# Fitting a minibinder to a Pseudomonas DUF2513 protein

This site on the DUF2513 domain-containing protein from Pseudomonas poses a packing problem. Its helices present leucines, valines and phenylalanines, bordered by charged side chains and short loops. A binder has to cover the oily surface without crowding it, while accommodating the polar groups around it.

Target sequence: MAQAEASGLTLDDLADPCEKFGVTPQALLNALSISLAECYLQGTLTYAFCDGVLNGLIDAIVDVGMSRDLPQPAFSLYQAFDQGEWRRSDDPPETDPGEKYVKPLVLQIMRKLRD

Starting binder, 76 residues: SEKAKELAQEFEELYNKHKDPQKRKGVIFIFAVLLFILIAGDEEAYEEFKKKAVSLAEKGGDPEDIKKLYKEFLNN

Predicted starting complex, target first:
């Protein structure tokens, strides 16, 4: 059964906002992803919402990357949140994948931004 | 910021309210636009568009209504 894709934003969807603010799509996607990650680390957003938003941005992130390098840290943050989508068979059943896999990766990414 | 935290919490509720993928796309899109306006520091534009944007996100973001919101945003 083909699963209906929860449709995401495309590069074309972002063009007018980028023009209005005089920013590149890369800068827009990176700023949004950074703000999302900061809220996640502060505990003001749940894993499920953050993962959902980044899943909604990935099409635009990939579209930008088709002609240039992938936007960073937007793409790395997407990959970090993706790691929380399943439980590992070798983890104890009480393990929260968001706490074990996602939070450390997001922290690592955010620390590199401040180097 | 406090405004970014309030926006995020409000849109988390709207996201969870709508289970339909197309409505969730609309909620995510409106959230991204408002969050960017807030990051850009244009508080007047943020407050002006938030009322209209929240009402639209509660409905799940019909594409034609989203286009109208964009046109209003560009004119400010």

All structures and changes in binding were computed, and none was checked by experiment. Each mutant was made from the parent, the best design at that point, and compared with it. Residues belong to the binder unless labelled as the target's.

## Helices 1 and 2 along the target's surface

The first mutant combined A8F in helix 1 with F36A in helix 2. A8 had rested on target L45, and F36 on target F21, V23 and L28. The pair was predicted to destabilize the complex and was dropped. Neither new residue held a steady contact, and the binder sat in a different pose. Added bulk, lost packing or both could have been responsible.

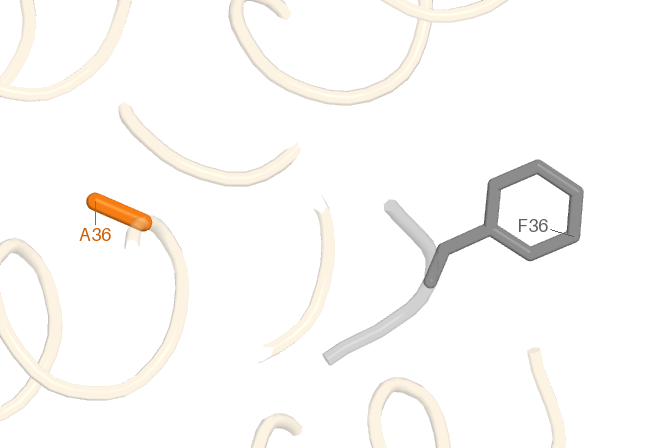
F36A with the old binder laid onto the new pose, the old side chain gray and the new one orange; target residues, blue in close-ups, are too distant to appear here. Each close-up shows one of several predicted models, with close polar atoms joined by dashes; only those that persist from model to model count as bonds in the text.

Q9E put a charge on a helix 1 residue that had only grazed target T44 and L45. Predicted affinity stayed about level, so the parent was kept. E9 settled against target T44, apparently adding little.

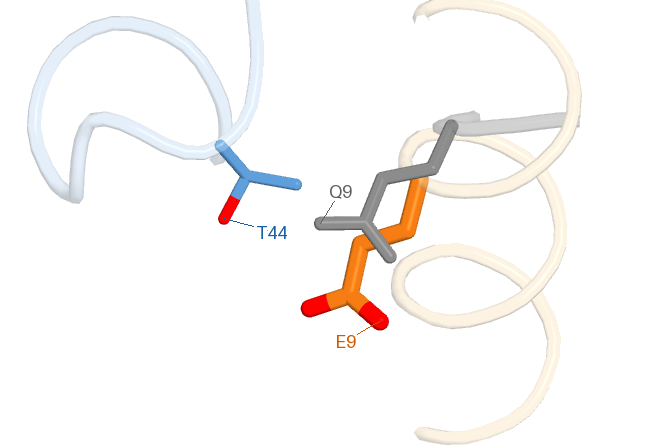
Q9E beside target T44.

Y15W enlarged a helix 1 ring that had lain on target F49. The model left the interface about as strong as before, and the tyrosine stayed. W15 covered target A48, F49 and G52, but K5 lost target T44 and L74 lost target D16, so gains and losses may have cancelled.

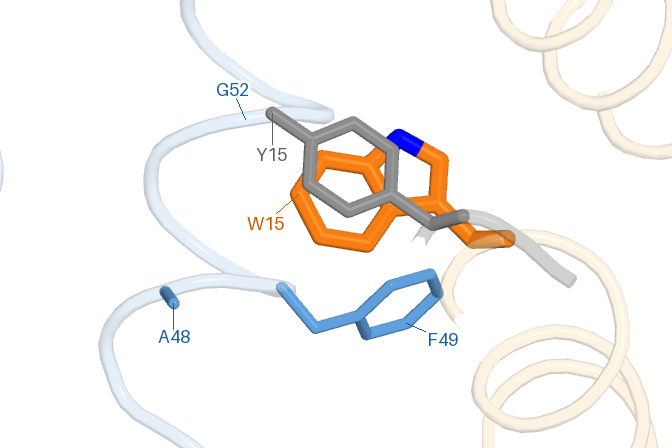
Y15W with target A48, F49 and G52.

K25R altered a helix 2 lysine that had touched target loop residues S7 and G8. It left computed binding essentially as it was and was not retained. R25 met target A6 and G8, while K5 traded target T44 for a hydrogen bond to target Q42. Either long, positive side chain seemed acceptable beside this loop.

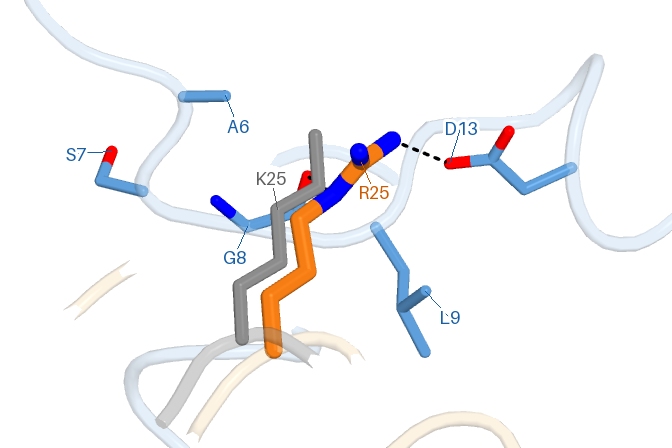
K25R with target A6, S7, G8, L9 and D13.

A32F placed a ring where a helix 2 methyl group had met target L32. Predicted affinity worsened, and the alanine was kept. The mutant could not be placed with confidence, so its contacts offered no explanation. Possibly there was too little room for a ring.

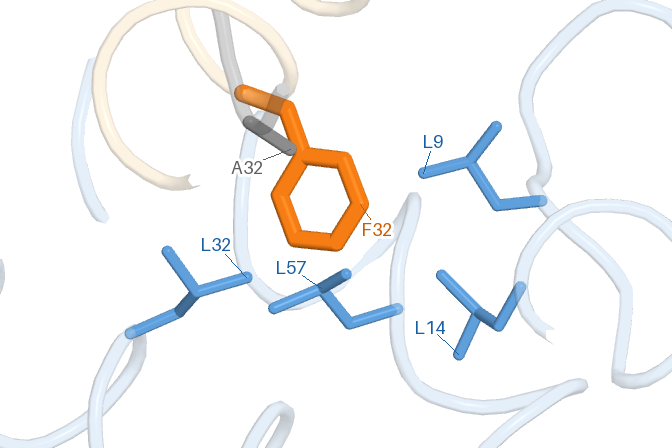
A32F with target L9, L14, L32 and L57.

## The flanking contacts of helices 1 and 4

A4L and L74A came together. A4, in helix 1, had made no lasting contact, while L74, in helix 4, had leaned on target D16 and K20. The pair stabilized the modelled complex and became the parent. L4 reached target C39, and A74 stayed against target K20, now hydrogen bonding to it through the binder's backbone. The gain might have come from new packing at position 4 or from less oily bulk beside charged residues at position 74; neither mutation was tried alone.

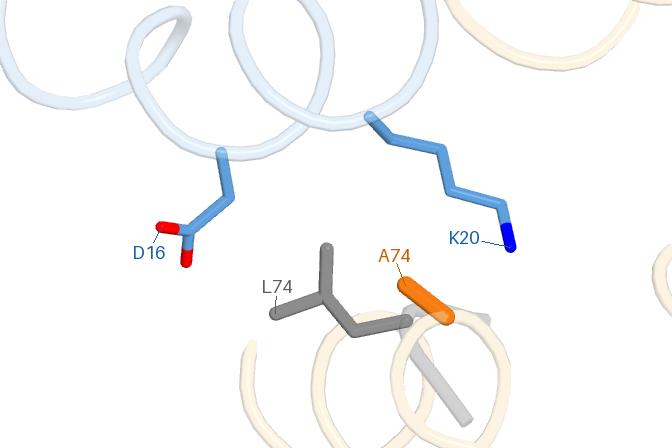
L74A with target D16 and K20.

E12A shortened a helix 1 glutamate that had touched target L45, T46 and F49 and hydrogen bonded to both the backbone and side chain of target T46. Expected affinity sank below that of the parent, which stood. A12 touched only target F49. A methyl group cannot replace a carboxylate's hydrogen bonds, and their loss was the likely cost.

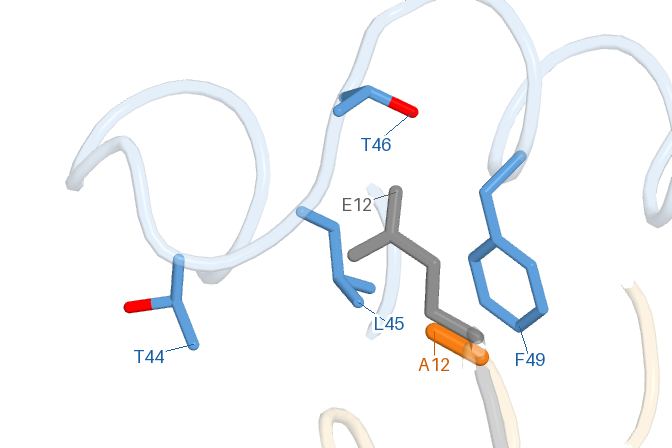
E12A with target T44, L45, T46 and F49.

Q9W put a large ring in place of the glutamine that had brushed target T44 and L45. Modelled interface strength hardly moved, and the glutamine remained. W9 merely skimmed target T44, suggesting a position too peripheral to bury it.

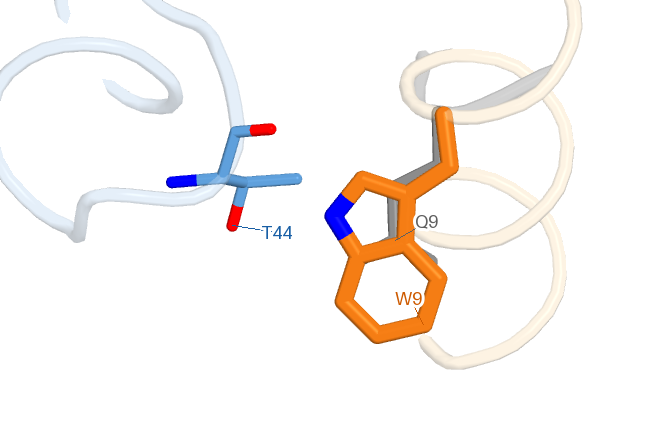
Q9W beside target T44.

K5E reversed the charge of a helix 1 residue lying against target T44. This did little to predicted binding and was not carried forward. E5 kept the same contact, and a neutral threonine presumably had little preference between the charges.

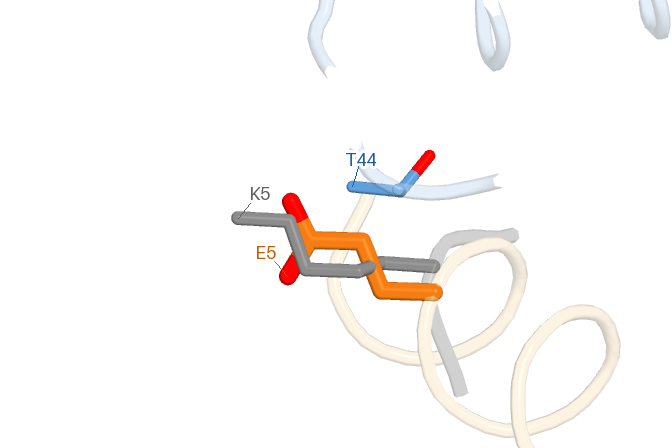
K5E beside target T44.

## The hydrophobic face and its borders

L35T replaced a helix 2 leucine that had pressed on target L32 and S35. Predicted affinity improved, making this mutant the parent. T35 touched target L28 instead. Elsewhere, L4 gained target S35, K5 gained target C39 and F36 gained target L14, although K25 lost a salt bridge to target D13. The shorter side chain may have let the helices settle more comfortably.

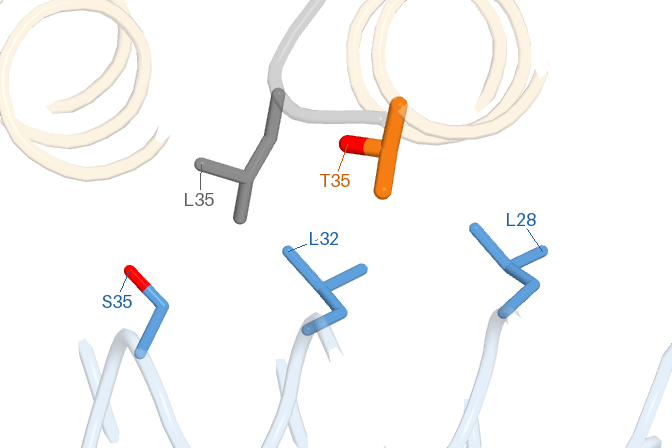
L35T with target L28, L32 and S35.

V33L and I39W enlarged two helix 2 residues, which had touched target P17 and V23 respectively. Together they destabilized the computed complex and were discarded. L33 stayed on target P17 and W39 met target A31, while K5, Y15 and K25 lost contacts. Extra bulk may have shifted the binder, though the blame could not be assigned to either mutation.

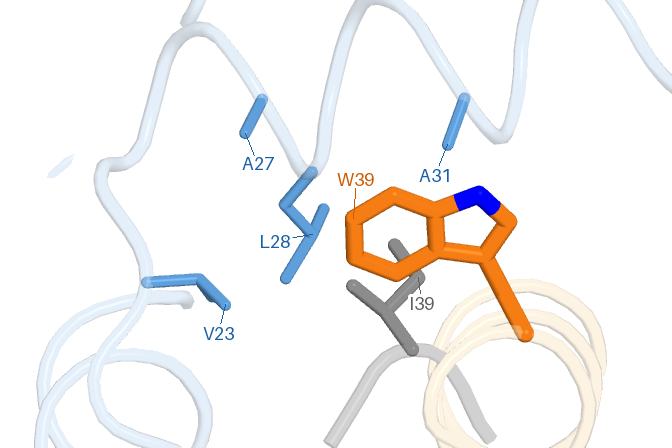
I39W with target V23, A27, L28 and A31.

Y15F removed the hydroxyl from a ring then resting on target F49 and G52. The model indicated a weaker interface, so the tyrosine stayed. F15 held only target F49, and T35 and F36 also lost contacts. Since tryptophan had been tolerated in an earlier parent, reach or some polarity may have mattered more than the hydroxyl itself.

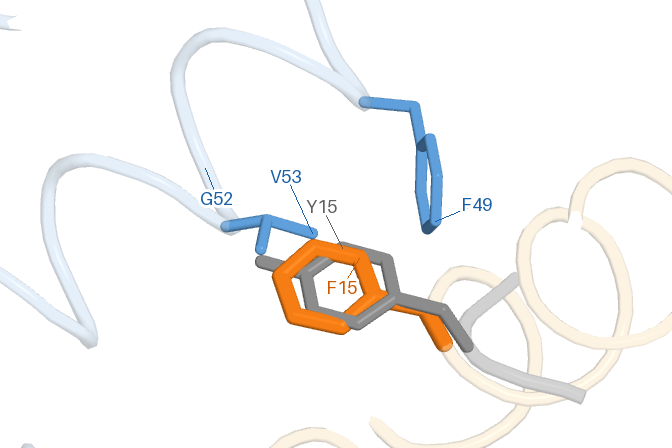
Y15F with target F49, G52 and V53.

## Helices 2 and 4 around the target's phenylalanines

Y70W widened a helix 4 ring that had sat on target D16 and P17. Expected binding was much the same, and the parent was retained. W70 spread over target P17, K20 and F21, seemingly exchanging one adequate fit for another.

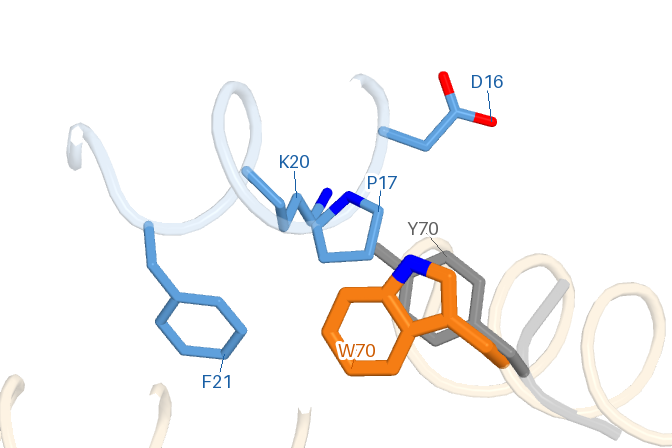
Y70W with target D16, P17, K20 and F21.

F36A, this time alone, removed a ring that had contacted target L14, P17, C18, F21, V23 and L28. Predicted affinity improved greatly, and the mutant became the parent. A36 scarcely reached target F21, V23 and L28, but Q9 gained target T44 and L45, and I28 gained target L57. These contacts did not fully explain so large a gain; perhaps the ring had propped the surfaces apart. The earlier mutant containing F36A had also carried A8F and lacked A4L, L35T and L74A, so either difference could explain its opposite result.

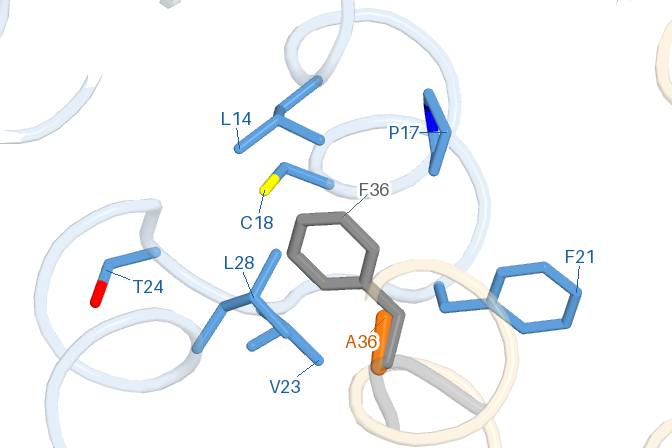
F36A with target L14, P17, C18, F21, V23, T24 and L28.

F31W was paired with Y70G. F31, in helix 2, had nestled among target L32, L36, F49 and V53, and Y70 had covered target P17. The pair severely destabilized the predicted complex and was rejected. W31 lost target F49, G70 made no steady contact, and K5 lost a salt bridge to target E38. Tryptophan may have fitted poorly, and glycine may have both removed packing and loosened helix 4, but the effects were not separated.

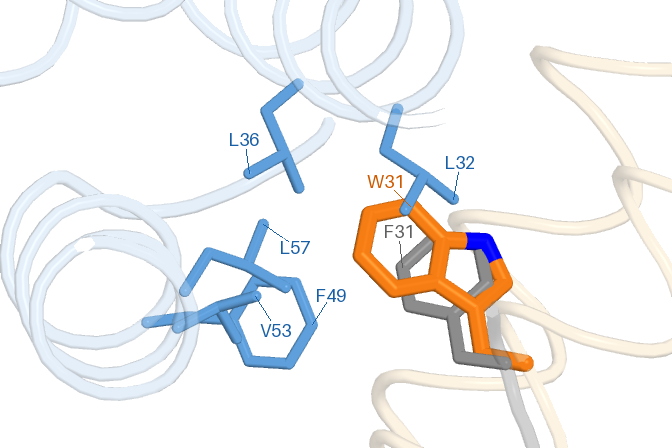
F31W with target L32, L36, F49, V53 and L57.

I37F changed a helix 2 residue that had rested on target F21. Computed affinity stayed close to the parent's, and the isoleucine was kept. F37 met the same partner, so an aromatic pairing apparently offered no advantage.

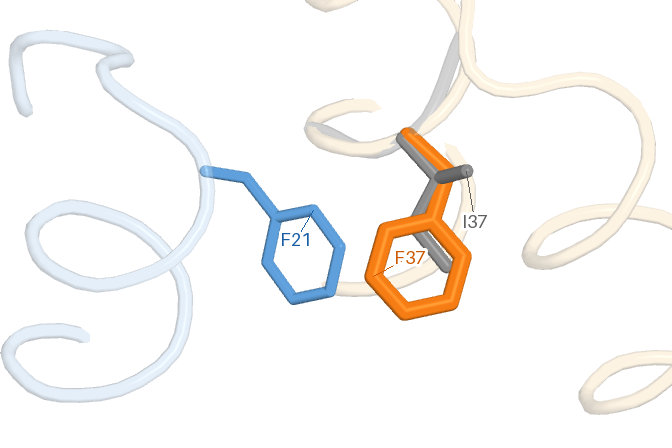
I37F beside target F21.

## What the target wants from a binder

The best design carried A4L, L35T, F36A and L74A. It was predicted to bind far better than the start, with a confidently modelled interface.

Final sequence: SEKLKELAQEFEELYNKHKDPQKRKGVIFIFAVLTAILIAGDEEAYEEFKKKAVSLAEKGGDPEDIKKLYKEFANN

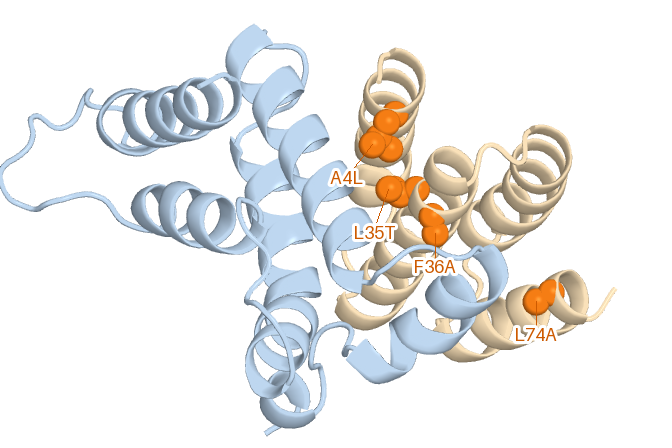
The whole final complex, with the target pale blue, the binder pale orange and side chains that differ from the start as orange spheres.

The predictions favored a largely hydrophobic helix 2 with carefully placed bulk. F31 lay among target L32, L36, F49 and V53, I28 spanned target L9, V53 and L57, and either isoleucine or phenylalanine at position 37 covered target F21. Between them, small residues were preferred: alanine at positions 32 and 36, and threonine at 35.

On helix 1, the predictions favored E12 hydrogen bonding to target T46, and tyrosine or tryptophan at position 15 against target F49. Position 9 was permissive, as was position 5 when tested, although K5 later paired with target E38. On helix 4, either tyrosine or tryptophan at position 70 suited target P17. L4 and A74 were favored as a pair.

The models argued against rings at positions 32 and 36, against E12A and Y15F, and against the combinations V33L with I39W, F31W with Y70G, and A8F with F36A. On this surface, a side chain with extensive contacts could still be worth shrinking.